Side chains at the interface of a minibinder and an OmpA-like domain

The starting design was an 88-residue minibinder that lay against a bacterial OmpA-like domain-containing protein. Its first strand paired with the target's strand through backbone hydrogen bonds to V89, I91 and E93. Its first helix ran along the target helix bearing D43, R44, A47 and V51, and its second helix covered the target's stretch from V31 to L40. All structures and outcomes here were computed, and none was tested experimentally.

Target sequence: MQSTAALKNIAKFLNANPEKKYLIVGHTDNVGDFDANIKLSTDRANAIVNVLVNKYSVNAAQLKAYGVGSTSPVANNATDDGTAINRRVEIVEQ

Starting binder sequence: SKVLYTINMPPPEMLLYEFKAIVLSSKKAETIDEVKLALLALKEFARSLKNKIKKTKSEEDRKEYKKILKEVIKLYKKMLKKLKKMEQ

Structure prediction before any mutation:
């Protein structure tokens, strides 16, 4: 669930665990230029950090953003459904 | 490491934040290679956004995605002109 309410609830969970650190990891499918996908996924991860910090008051010190492009697929990139699943941002406990 | 949350289909407000991040990083492009990379990244963002326009069932969201796409195309054209001048 990717609604505004889901991001607010995510922020609530992160703020309830102030001593924990989290990685915000951007991902792409395998379509297009590899380095462009690294840049796009990095920008996507940074945007999520911005929202969590500035809109939902998460402490920036808890978050670190990375873009990994197409290097970590979780679904089959040969299908439209799989590429859509791979175009994602993950929040990972450090 | 444990994945706690996955965000696959951001609402239009989130995509606007993504586009703002792309604008900022694209403005930092100083070399021909950096400008080319920014153009390729904008192409991929536009492709993803066109897919969201096609798949969304919310007409309100579709209108917002289309507004963002217009700005993406405008930035793409601006950066393409920048690249052409740099290659002269």
């Amino acid at each position: 669930m990717q609604s505004t309410a889901a991001l607010k609830n995510i922020a609530k969970f992160l703020n309830a665990n102030p001593e924990k650190k989290y990685l915000i990891v951007g991902h792409t499918d395998n379509v297009g230029d590899f380095d462009a996908n690294i840049k796009l996924s990095t920008d996507r991860a940074n945007a999520i950090v911005n929202v969590l910090v500035n809109k939902y008051s998460v402490n920036a010190a808890q978050l670190k953003a990375y873009g990994v492009g197409s290097t970590s697929p979780v679904a089959n990139n040969a299908t439209d459904d799989g590429t859509a699943i791979n175009r994602r941002v993950e929040i990972v406990e450090q | 490491s444990k994945v706690l949350y996955t965000i696959n289909m951001p609402p239009p407000e989130m995509l606007l934040y993504e586009f703002k991040a792309i604008v900022l990083s694209s403005k930092k492009a100083e070399t021909i290679d950096e400008v080319k990379l920014a153009l390729l990244a904008l192409k991929e963002f536009a492709r993803s956004l066109k897919n969201k326009i096609k798949k969304t069932k919310s007409e309100e969201d579709r209108k917002e995605y289309k507004k963002i796409l217009k700005e993406v195309i405008k930035l793409y054209k601006k950066m393409l002109k920048k690249l052409k001048k740099m290659e002269q």

Each candidate carried one binder mutation and was compared with the parent sequence, meaning the best design up to that point.

The first candidate was I7L. Binder I7 sat in the paired strand, hydrogen-bonded to the target's V89 backbone and nestled against its Q2, L7 and I48. When I7L was modeled, the complex was greatly destabilized. No reliable binding arrangement emerged. Leucine is as large as isoleucine but branches farther from the backbone, so it may have suited both the strand and the site less well.

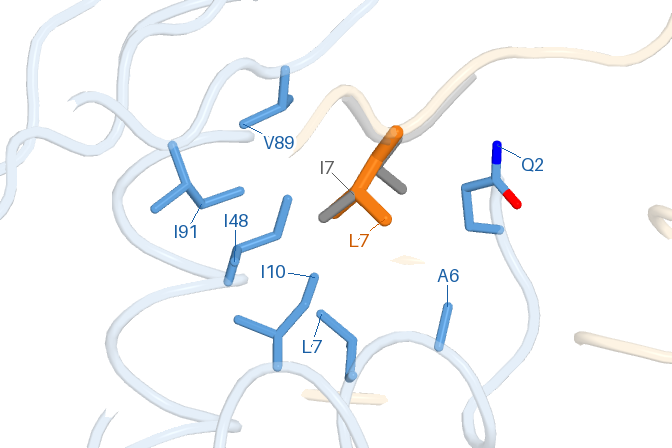
I7L near target L7, I48 and V89, with the old side chain gray, the new one orange and target residues blue. Only one of the repeated predictions is pictured each time, with dashes for its possible hydrogen bonds; the text counts only contacts that most of the models share.

I7K put a flexible, positively charged side chain in place of the same isoleucine, beside target L7 and I48. Per the model, it probably impaired recognition of the target severely. The binder could not be placed with confidence, plausibly because burying a charge among hydrocarbon groups is costly.

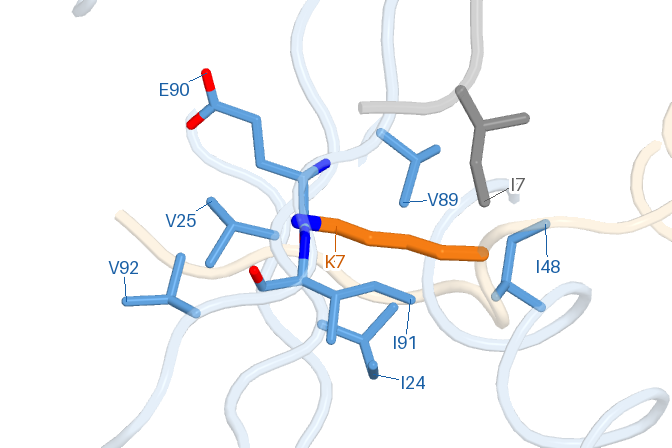
I7K laid onto the parent's pose, near target I48, V89 and I91.

I7F replaced that isoleucine with an aromatic ring. With phenylalanine swapped in, the design ended up a much weaker predicted binder, again without a dependable pose. The three substitutions together suggested that the site required isoleucine's shape as well as its hydrophobicity.

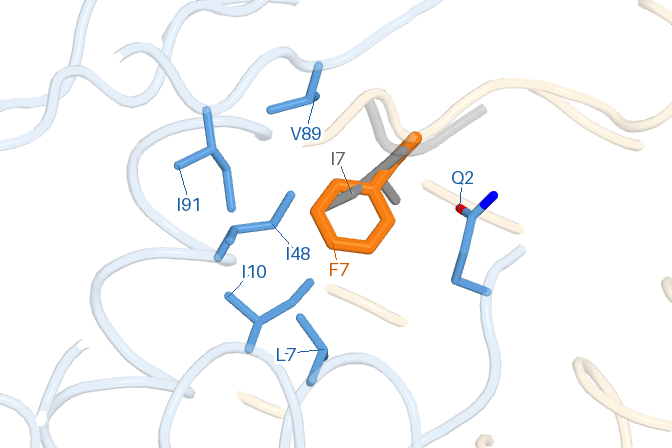
I7F near target L7, I10, I48 and I91.

S1L changed the binder's first residue, which only grazed target V92 and E93. Once it was introduced, predicted binding became far weaker. No convincing complex formed, a result that serine's slight contacts did not explain.

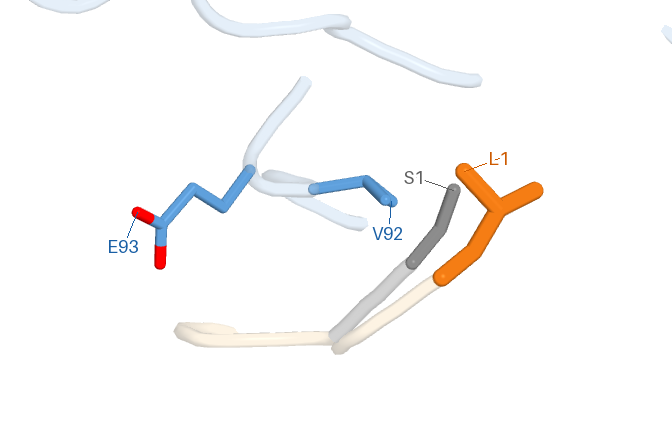
S1L beside target V92 and E93.

N8T altered the loop after the binder's strand, where asparagine hydrogen-bonded to the backbone of target I85. When it was modeled, the complex was strongly destabilized. Threonine merely brushed target A84, I85, R87 and R88, and binder Y5 lost contact with target F13. The shorter side chain probably could not reach as asparagine had.

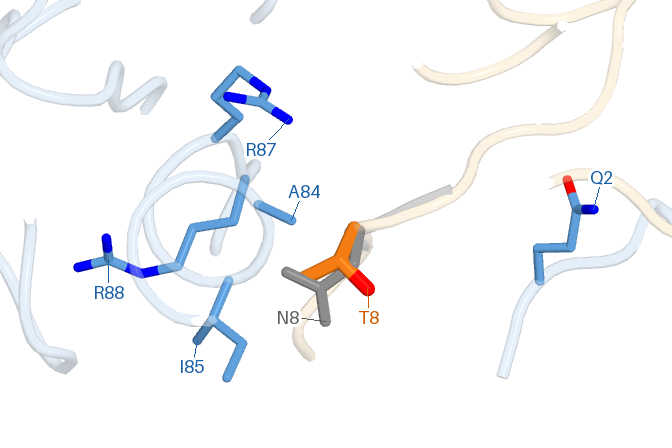
N8T near target A84, I85, R87 and R88.

A41S added a hydroxyl to a second-helix alanine that rested on target K39. Per the model, it probably enhanced recognition of the target, and this candidate became the parent sequence. Serine touched target A36 and K39 and hydrogen-bonded to the backbone at A36 and L40, although binder I7 lost contact with target L7. The hydroxyl likely helped by finding polar partners while adding little bulk.

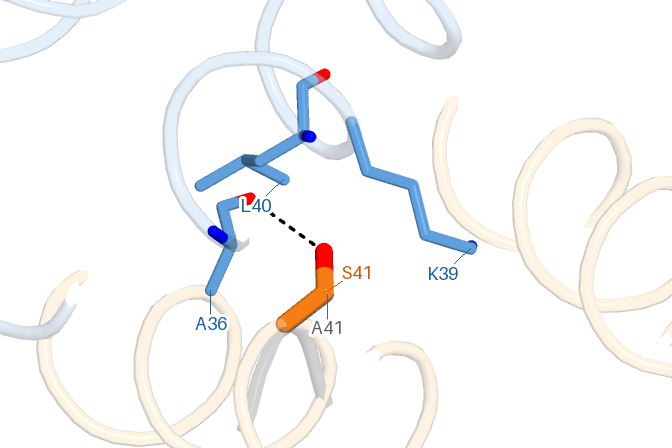
A41S against target A36, K39 and L40.

E18N shortened and neutralized a first-helix glutamate that lay against target R44 and formed a salt bridge with it. With asparagine swapped in, the design ended up a far weaker predicted binder. It had no trustworthy pose, which suggested that R44 needed a partner with glutamate's charge, reach or both.

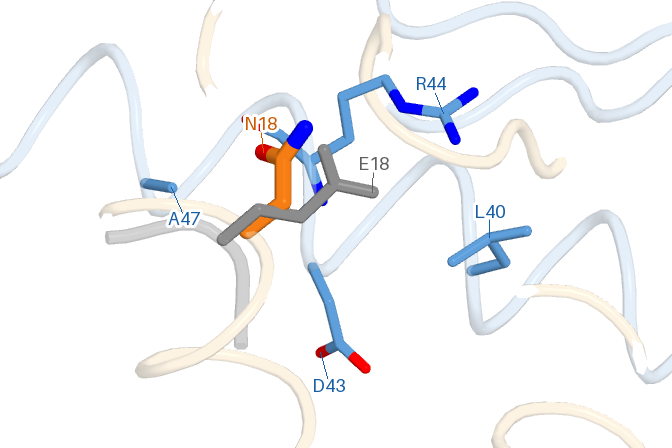
E18N laid onto the parent's pose, near target D43 and R44.

A38Q enlarged a second-helix alanine that scarcely met target K39. Once it was introduced, the design became a weaker binder in the prediction. Glutamine packed against K39 and hydrogen-bonded to it, and binder I7 regained target L7. However, binder S41 lost its contact with K39 and its bond to the target's A36 backbone, so the new interactions seemed to come at the expense of better ones nearby.

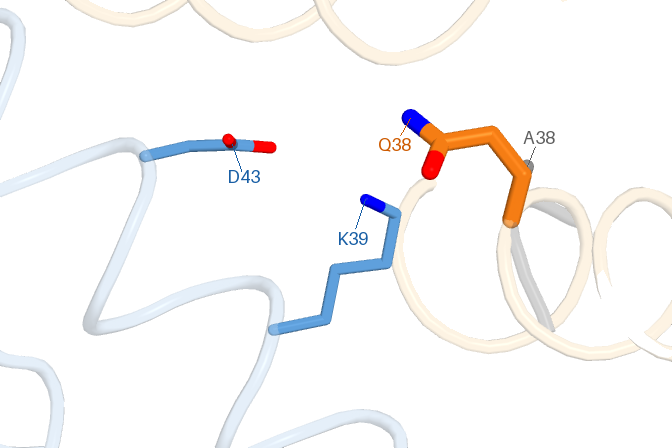
A38Q near target K39 and D43.

Y5F removed the hydroxyl from a strand tyrosine that lay on target I10, F13 and I91 and paired with the I91 backbone. When it was modeled, the complex was essentially unaffected, and the parent sequence was kept. Phenylalanine preserved all those contacts, implying that the ring mattered more than the hydroxyl. Elsewhere, binder E44 came close to the similarly charged target D29.

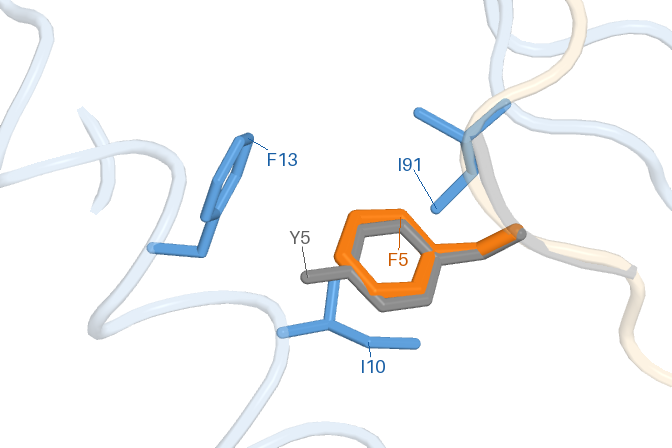
Y5F against target I10, F13 and I91.

Y5R exchanged the same tyrosine, on its hydrophobic patch, for arginine. Per the model, this probably impaired recognition drastically. No confident placement was found. The target's I10, F13 and I91 offered no countercharge, and a flexible chain presumably covered them less well than a ring.

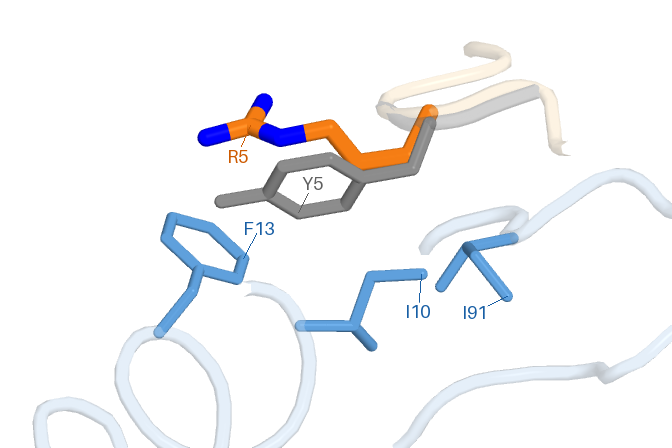
Y5R near target I10, F13 and I91.

P11H changed a proline just before the binder's first helix, which touched target Q2 and S3. With histidine swapped in, the design ended up a much weaker predicted binder. The pose shifted, leaving histidine skimming target T4 through L7. Binder L4 picked up target F13 and binder M9 reached target R44 and R87, but binder E13 lost its salt bridge to target K55 and binder E18 no longer packed against R44. Proline's rigidity may have kept the helix positioned relative to the strand.

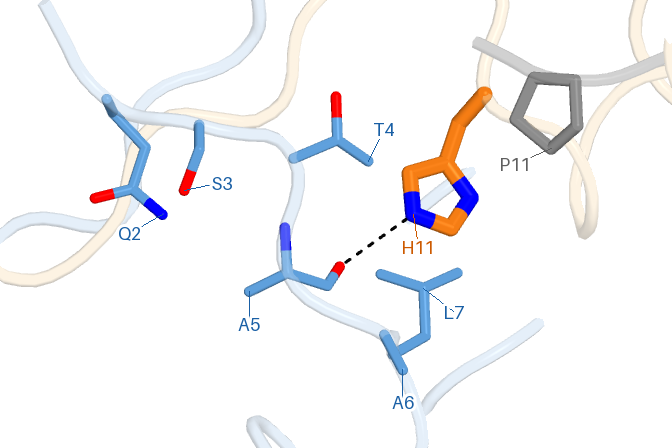
P11H near target residues Q2 through L7.

Y5W offered a larger ring where tyrosine had covered target I10, F13 and I91. Once it was introduced, predicted binding became neither tighter nor weaker to any real degree, and tyrosine stayed. Tryptophan kept the packing and backbone pairing, while binder E44 again approached target D29. The patch apparently accepted aromatic rings of different sizes.

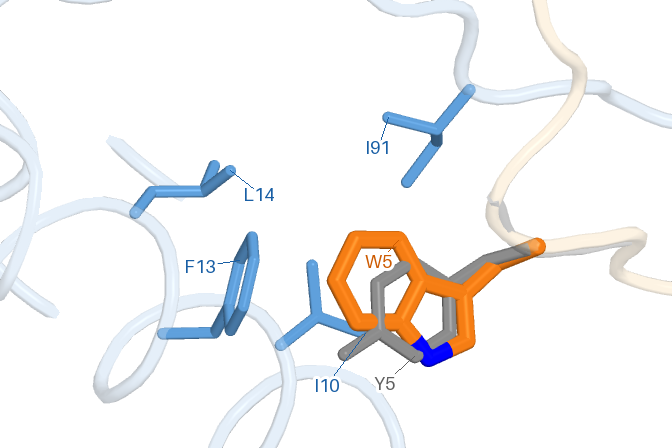
Y5W near target I10, F13, L14 and I91.

M14S trimmed a first-helix methionine that reached among target T4, L7, I48 and V51. When it was modeled, the complex was badly destabilized. Serine made no lasting contact, and the binder moved. New salt bridges joined binder E18 to target R87 and binder E30 to target K55, while binder E13 lost K55 and binder P11 left target S3. Methionine had probably anchored the helix by filling a hydrophobic hollow.

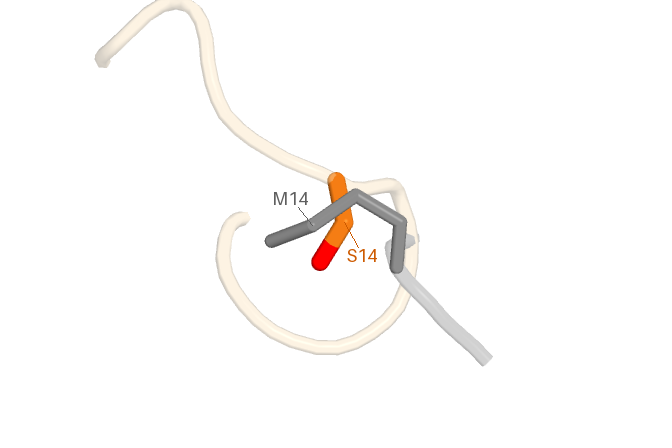
M14S, with the parent binder laid onto the new pose and no target residue close enough to draw.

F45G removed a second-helix phenylalanine that leaned on target L40. Per the model, it probably impaired recognition of the target profoundly. The candidate had no reliable pose. Glycine both removes a hydrophobic surface and tends to loosen helices, and either effect could have been responsible.

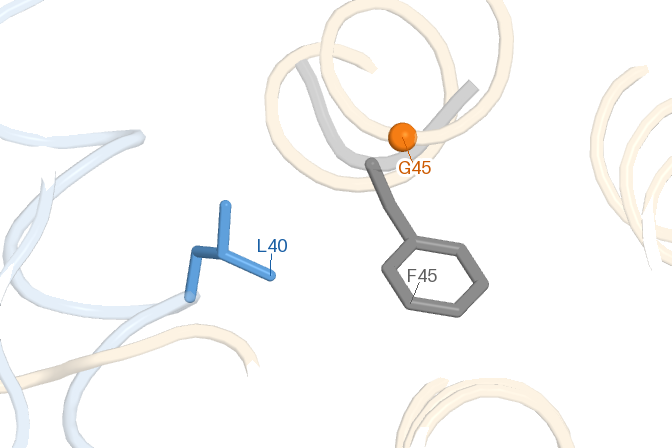
F45G laid onto the parent's pose, beside target L40.

S41V replaced the serine that hydrogen-bonded to the target backbone at A36 and L40. With valine swapped in, the design ended up a weaker predicted binder. Valine still touched target A36 and K39 but made neither hydrogen bond, and binder A21 lost target A47. Since serine outperformed both alanine and valine, its hydroxyl was the likely advantage.

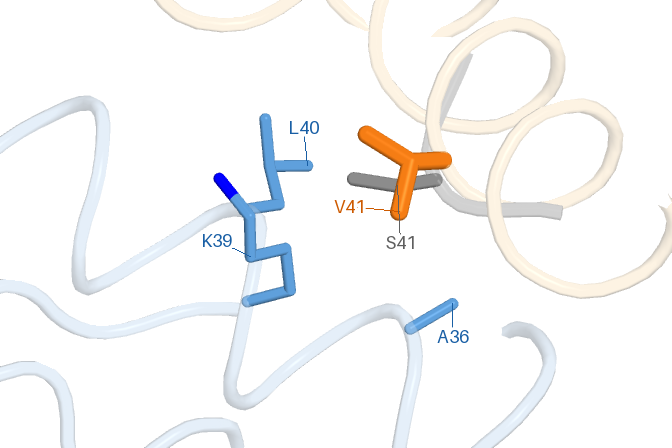
S41V against target A36, K39 and L40.

K52S shortened a second-helix lysine that had no persistent contact with the target. Once it was introduced, predicted binding was about as tight as before, and the mutation was not retained. Serine made no persistent contact either, consistent with a position outside the interface.

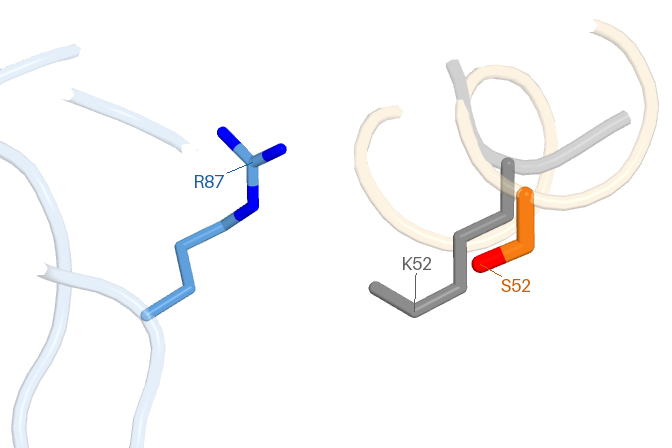
K52S with target R87 nearby.

S48E placed a longer, acidic side chain on the second helix, where serine hydrogen-bonded to target R87. When it was modeled, the complex was stabilized, and this candidate became the parent sequence. Glutamate formed a salt bridge with target R44 and packed against R87. It also lay near the negatively charged target D29, but the two arginines apparently outweighed that repulsion.

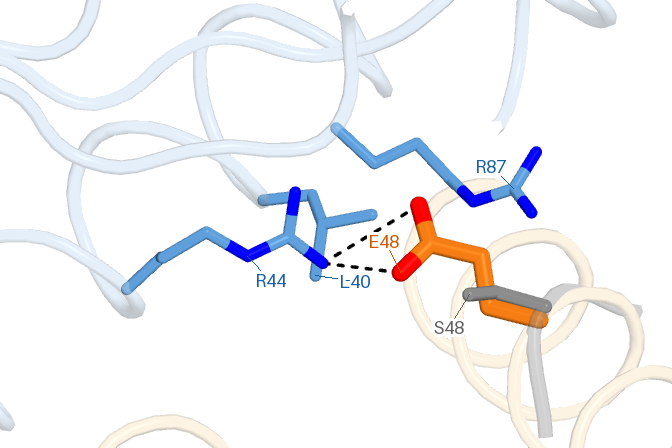
S48E near target L40, R44 and R87.

Y5F was then tried in the new parent sequence, where tyrosine still rested on target I10, F13 and I91. Per the model, it probably left recognition intact, and the parent was kept. Phenylalanine held the same contacts, while binder I7 regained target L7 and binder Y17 lost target T4. The hydroxyl again appeared dispensable.

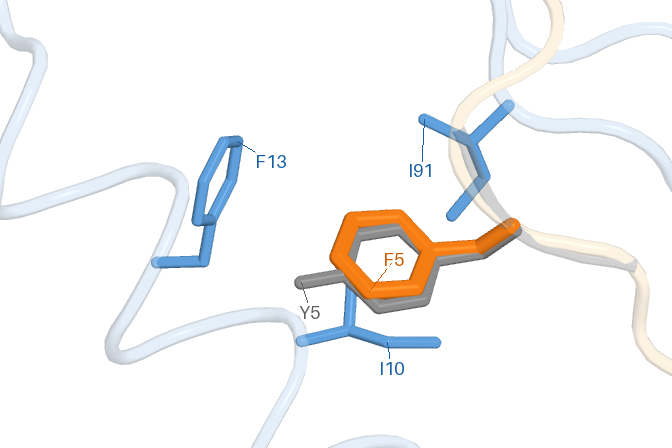
Y5F in the S48E background, against target I10, F13 and I91.

The best design overall carried A41S and S48E, and it was predicted to bind far better than the starting design, with a confidently modeled interface.

Final binder sequence: SKVLYTINMPPPEMLLYEFKAIVLSSKKAETIDEVKLALLSLKEFARELKNKIKKTKSEEDRKEYKKILKEVIKLYKKMLKKLKKMEQ

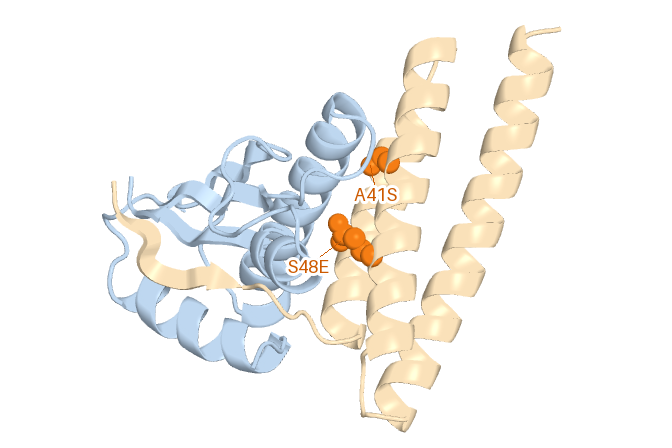
The final complex, with the target pale blue, the binder pale orange and the mutated side chains as orange spheres.

For this target, the predictions favored a binder strand paired with the target's V89 to E93 and backed by well-fitted hydrophobic side chains. Binder position 7 needed isoleucine against target I48, with leucine, lysine and phenylalanine all faring poorly. Position 5 took any of the three aromatic residues tried over target I10, F13 and I91, but not arginine. On the helices, the predictions favored methionine at 14 against target L7, I48 and V51, and phenylalanine at 45 on target L40, over much smaller replacements.

Among polar interactions, they favored glutamates at binder positions 18 and 48, both paired with target R44, and a small hydroxyl-bearing residue at 41 to meet the target backbone at A36 and L40. They argued against enlarging neighboring A38 to glutamine, even though that added a hydrogen bond. They also favored keeping the binder's N8 and P11 in the connecting loop and, for reasons the contacts left unclear, S1.